A tryptophan on a β-strand lay at the centre of the site examined here, on an (S)-ureidoglycine aminohydrolase cupin domain-containing protein. The binder was a 125-residue nanobody. All structures and binding effects were computed rather than measured, and may be mistaken.

Target sequence: MAGAVEERLGIKIERNPSEARLSELGIRSWPTWGCEVSEFPWTYSGTETCYLIRGKVKVTPAGETDSVEFGAGDLVIFPDGMSCTWKVSEAVHKHYRFD

Starting nanobody: EVQLVESGGGLVQAGGSLRLFCAASGFTISDYNMAWLRQAPGKRREWVAYISKPGTYAIADSVRDRFTISRDNAKNTVSLQMNSLKPEDTAIYFCAATGRSNMYLNDPDQMFEHWGQGTQVTVSS

Numbering is sequential along each chain and follows no antibody scheme. In the starting model, that tryptophan, target W42, was contacted by binder Y50, T56 and A58 in CDR2 and M103 in CDR3. Each variant carried one replacement in the binder and was compared with the incumbent, the best design up to that point.

## Variant 1: Y57→S

Modelling placed Y57→S far below the starting design. In CDR2, Y57 had formed a backbone-to-backbone hydrogen bond with target T43 and rested against that residue. With serine, no reliable binding pose emerged. Serine can make the same backbone bond, so the loss of the ring's packing was the likelier cause.

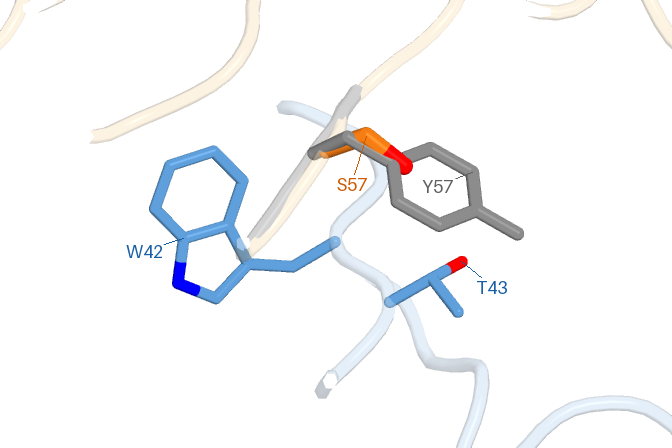
Y57→S laid onto the earlier pose beside target W42 and T43, with the old side chain gray, the new one orange and target residues blue. Here and below, any dashes link polar atoms that lie close in one sampled model; the text follows the consensus of the predictions, so the two can differ.

## Variant 2: S101→D

The predicted binding outlook for S101→D was positive. This CDR3 position kept its backbone hydrogen bond with target G34. Elsewhere, binder P54 gained contact with target Y96, and binder N102 formed a hydrogen bond to the backbone of target C35. Aspartate added no contact of its own and may have helped by settling the loop. This variant became the incumbent.

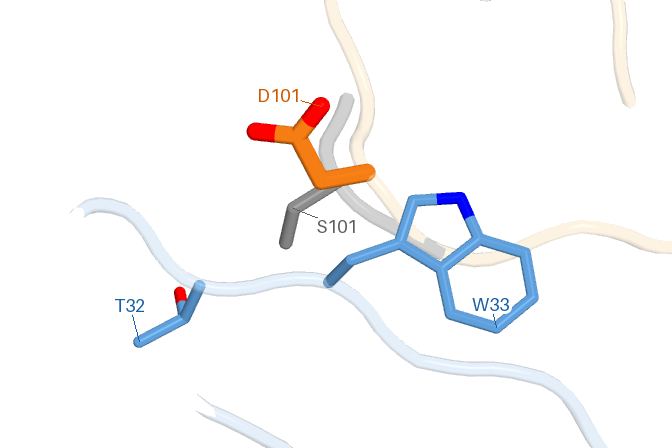
S101→D beside target T32 and W33.

## Variant 3: Y50→F

In summary, Y50→F was a large predicted setback. CDR2 residue Y50 had lain against target W42, whereas the variant could not be placed with confidence. Phenylalanine lacks only the hydroxyl, which suggested a role for that group, although the contacts did not reveal one.

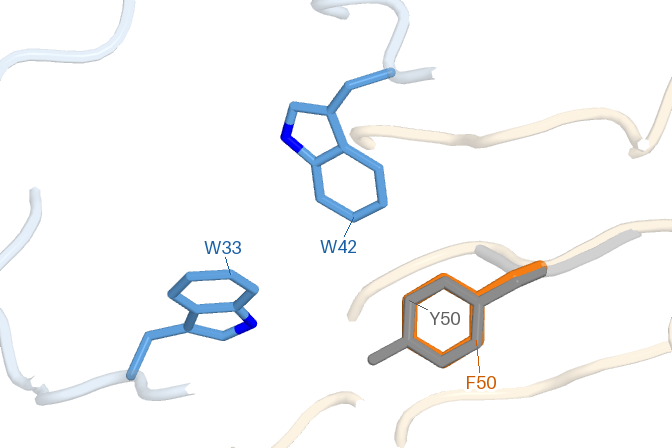
Y50→F beside target W33 and W42.

## Variant 4: D101→M

Carrying D101→M, the binder was expected to attach far less firmly. The aspartate's main chain had paired with target G34, and methionine yielded no dependable complex. A long, nonpolar side chain appeared ill suited to a position that had accommodated the short, polar serine and aspartate.

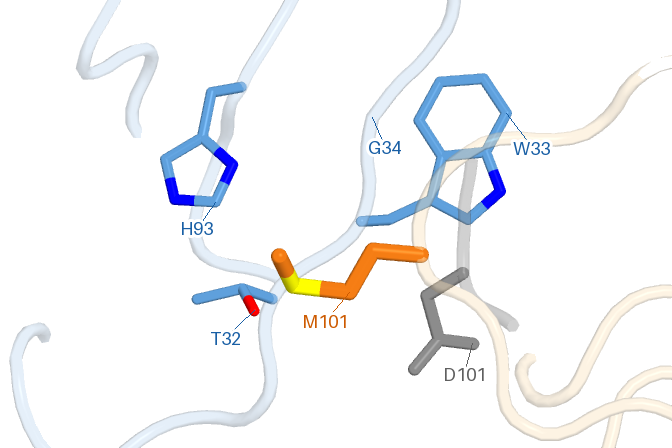
D101→M with target T32, W33, G34 and H93.

## Variant 5: D101→Y

Judged against the incumbent, the modelled hold of D101→Y was far looser. The pose became uncertain, and with it the backbone bond to target G34. Together with the methionine result, this suggested that bulk at position 101 disturbed the approach of CDR3 to the target strand.

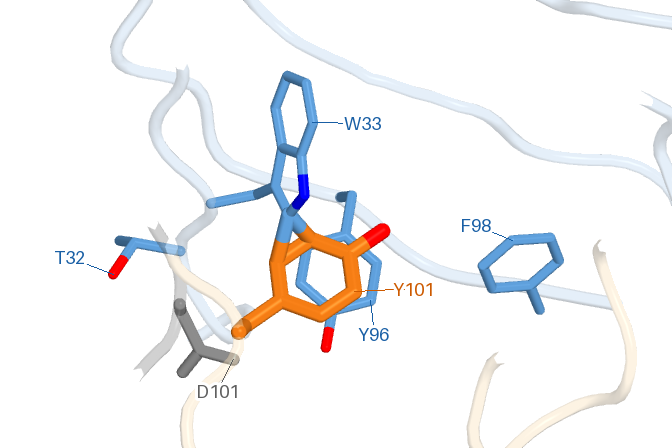
D101→Y with target T32, W33, Y96 and F98.

## Variant 6: S52→G

The prediction put S52→G far below the incumbent. S52 in CDR2 had made no persistent target contact, yet the variant lacked a credible pose, so lost contacts did not explain the result. Glycine may have made the loop too flexible to present its neighbouring residues.

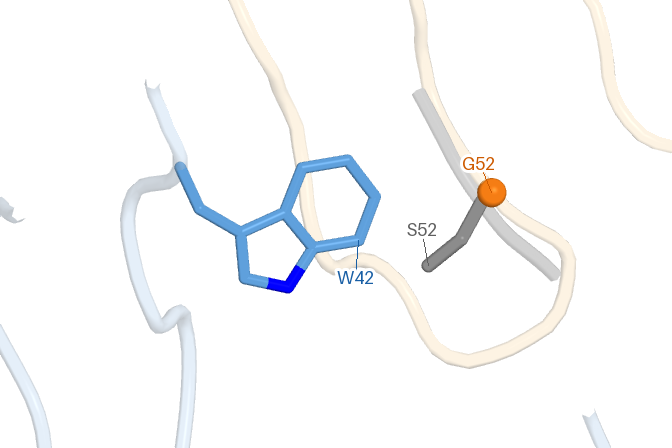
S52→G near target W42.

## Variant 7: M103→V

For M103→V, the computed outlook was strongly negative. From CDR3, M103 had nestled among target W33, C35, F40 and W42 while its backbone bonded to that of G34. Valine gave no trustworthy placement. Being shorter and branched at the β-carbon, it probably could not reach far enough into this aromatic pocket.

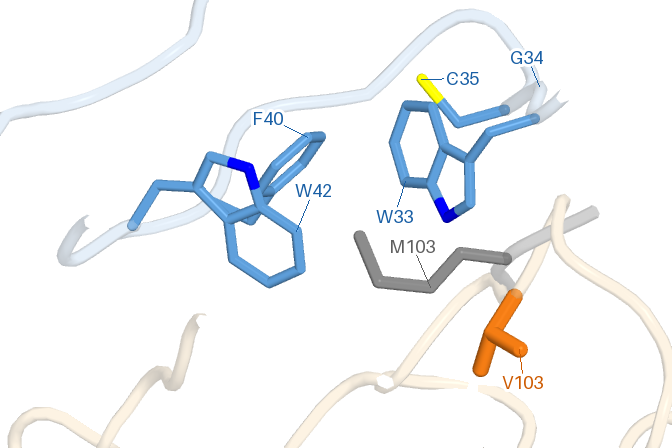
M103→V laid onto the earlier pose, with target W33, G34, C35, F40 and W42.

## Variant 8: M103→L

M103→L amounted to a predicted improvement. Leucine retained the packing against target W33, F40 and W42 and the backbone bond with G34. Its contact with target C35 was lost, as was the hydrogen bond from binder N102 to that residue. The contacts alone did not explain the gain, but leucine may have filled the pocket with less flexibility than methionine. The new incumbent carried S101→D + M103→L.

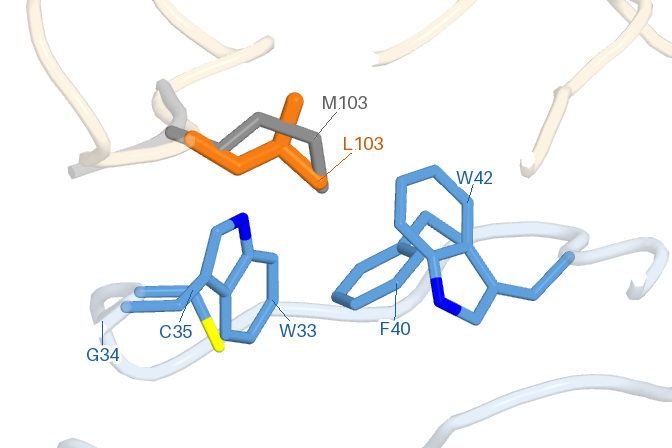
M103→L among target W33, G34, C35, F40 and W42.

## Variant 9: A58→L

With A58→L, the binder was predicted to attach much less firmly. The methyl group of this CDR2 alanine had sat against target P41 and W42, and the leucine variant found no convincing pose. The space beside the strand was probably too tight for a larger side chain.

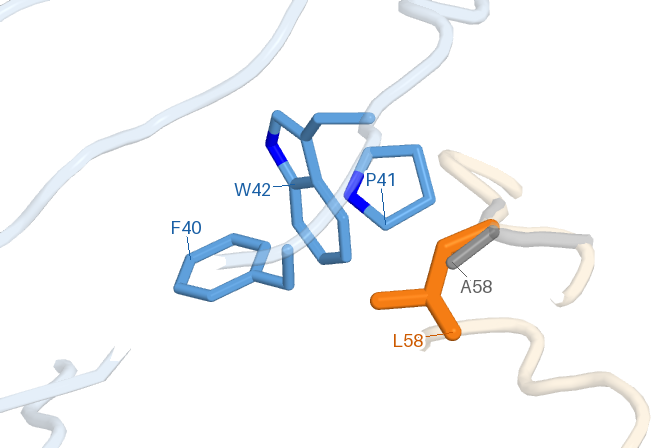
A58→L beside target F40, P41 and W42.

## Variant 10: Y57→D

Relative to the incumbent, the computed hold of Y57→D was much looser. The packing and backbone bond between Y57 and target T43 gave way to an unresolved pose. Like serine, aspartate is short and polar, which supported the inference that the broad tyrosine ring stabilized this strand pairing.

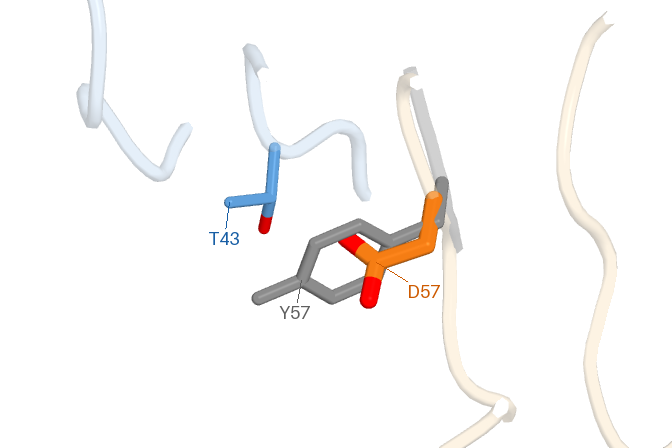
Y57→D laid onto the earlier pose beside target T43.

## Variant 11: I59→K

Modelling ranked I59→K far beneath the incumbent. I59 in CDR2 had only grazed target P41, yet lysine left the complex without a reliable arrangement. So marginal a contact did not account for the drop, and the added charge may have unsettled the binder locally.

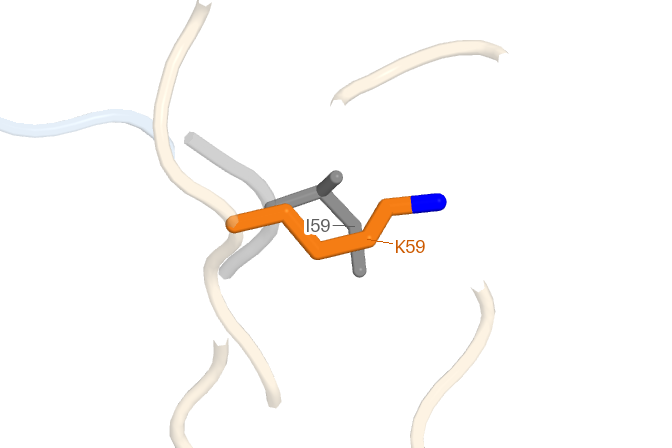
I59→K, with no target residue close enough to be drawn.

## Variant 12: Y50→V

The predicted outlook for Y50→V was strongly negative. Valine removed the ring that had met target W42, and no pose could be assigned with confidence. Since phenylalanine had also fared badly, the position appeared to need the whole tyrosine, hydroxyl included.

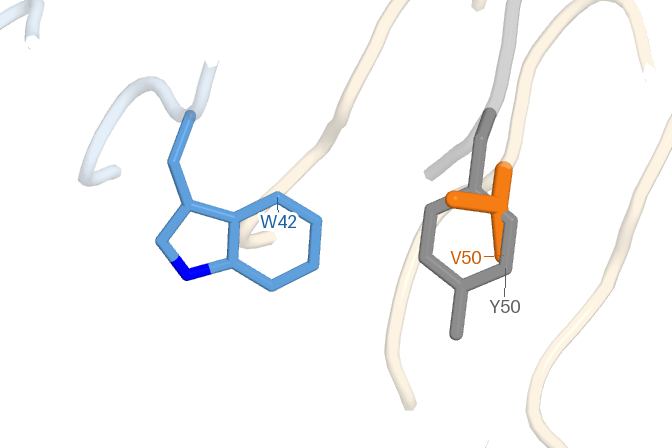
Y50→V beside target W42.

## Variant 13: L103→A

Overall, L103→A was a large computed setback. Leucine had contacted target W33, F40 and W42 and bonded to G34 through its backbone, whereas alanine produced no dependable pose. As with valine, a short side chain presumably left the pocket underfilled.

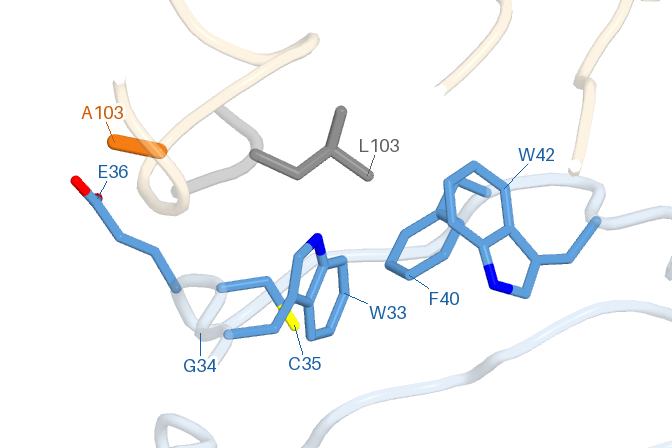
L103→A laid onto the earlier pose, with target W33, G34, C35, E36, F40 and W42.

## Variant 14: T56→A

Bearing T56→A, the binder was expected to attach less firmly. In CDR2, threonine had touched both target W42 and Y44, while alanine reached only W42. Binder S52 gained contact with W42, and binder L103 lost it. Trimming this side chain thus seemed both to give up Y44 and to shift the packing around the central tryptophan.

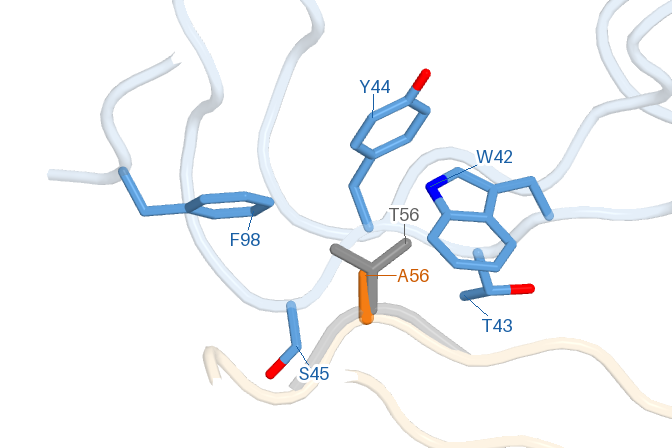
T56→A with target W42, T43, Y44, S45 and F98.

## Variant 15: Y104→W

Compared with the incumbent, the modelled hold of Y104→W was neither clearly firmer nor looser. Either ring at this CDR3 position leaned on target E36, and the larger indole found no further partner. Tyrosine was retained.

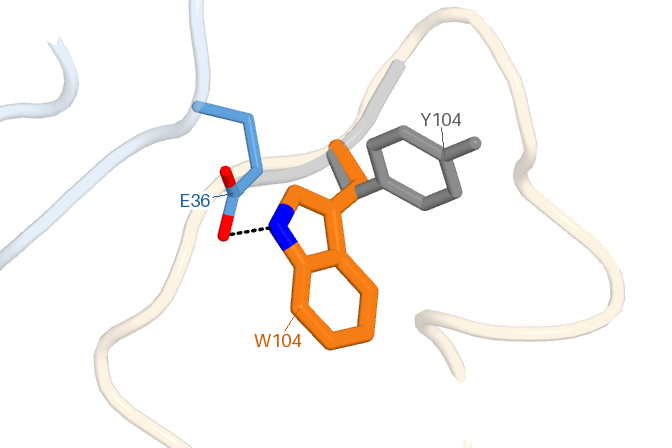
Y104→W beside target E36.

## Variant 16: M111→Y

The calculation placed M111→Y far above the incumbent. Neither residue at this CDR3 position made lasting contact with the target, so the interface offered no direct explanation. Tyrosine may have braced the loop from within the nanobody. The incumbent now carried S101→D + M103→L + M111→Y.

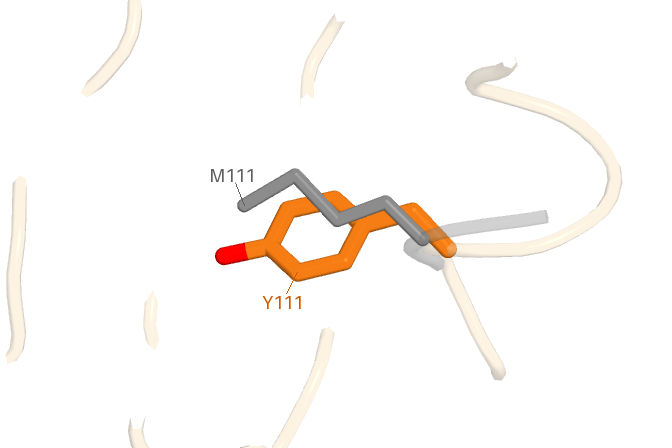
M111→Y, with no target residue near enough to be shown.

## Variant 17: G55→Y

The modelled outlook for G55→Y was strongly negative. This CDR2 glycine had only brushed target T43 and S45, whereas tyrosine made a backbone hydrogen bond to S45. The new bond apparently did not offset the cost of a bulky residue, perhaps because the loop relied on backbone angles that favor glycine.

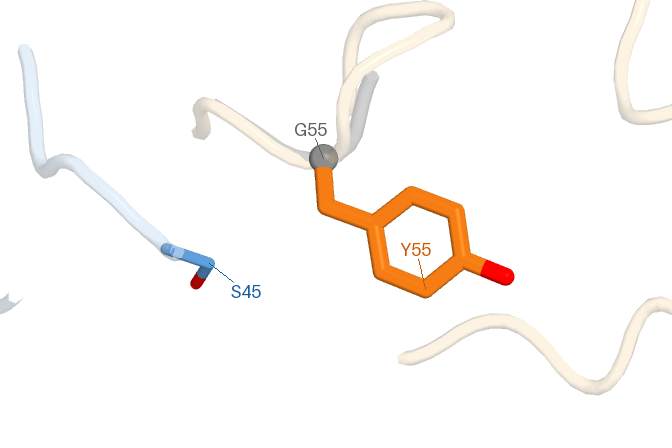
G55→Y beside target S45.

## Variant 18: I59→L

On balance, I59→L was predicted to be a neutral change. Leucine, like isoleucine, made only glancing contact with target P41. Set beside the lysine result, this suggested that nonpolar character mattered more here than exact shape. Isoleucine was retained.

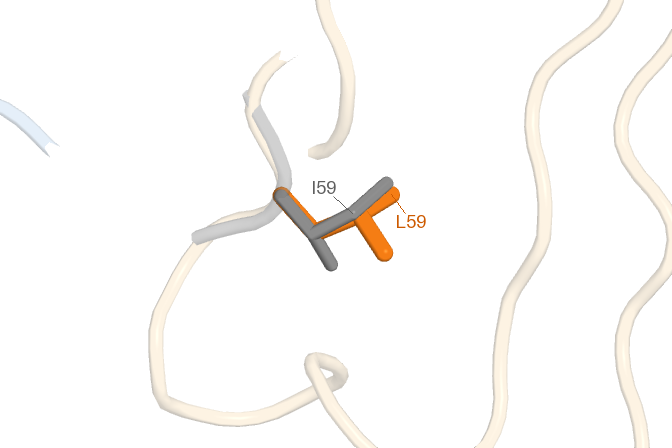
I59→L, with no target residue close enough to appear.

## Final design and preferences of the site

The best design carried S101→D + M103→L + M111→Y. It was predicted to bind far better than the start, and its interface was modelled with confidence.

Final nanobody: EVQLVESGGGLVQAGGSLRLFCAASGFTISDYNMAWLRQAPGKRREWVAYISKPGTYAIADSVRDRFTISRDNAKNTVSLQMNSLKPEDTAIYFCAATGRDNLYLNDPDQYFEHWGQGTQVTVSS

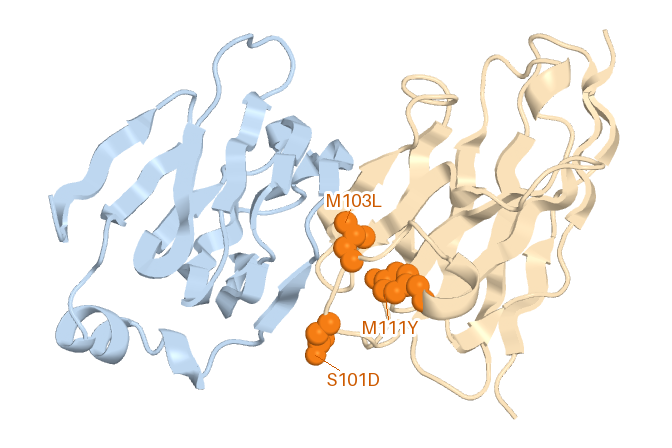
The final complex, with the target pale blue, the binder pale orange and the side chains that differ from the start as orange spheres.

The predictions favored a binder that packed around target W42 and made backbone hydrogen bonds to two strands, from binder Y57 to target T43 and from binder D101 and L103 to target G34. In CDR3, they favored a short polar residue at 101, preferably aspartate, and leucine at 103 for the pocket formed by target W33, F40 and W42. Tyrosine and tryptophan served about equally at 104, and tyrosine was preferred at 111 despite having no steady target contact.

In CDR2, they favored tyrosines at 50 and 57, threonine at 56 to span target W42 and Y44, and a small alanine at 58. Binder W47 in the framework and P54 met target P41 and F98, respectively, but were not varied. The changes to avoid, by these predictions, were added bulk at binder positions 55, 58 and 101, smaller side chains at 50, 56, 57 and 103, glycine at 52 and lysine at 59.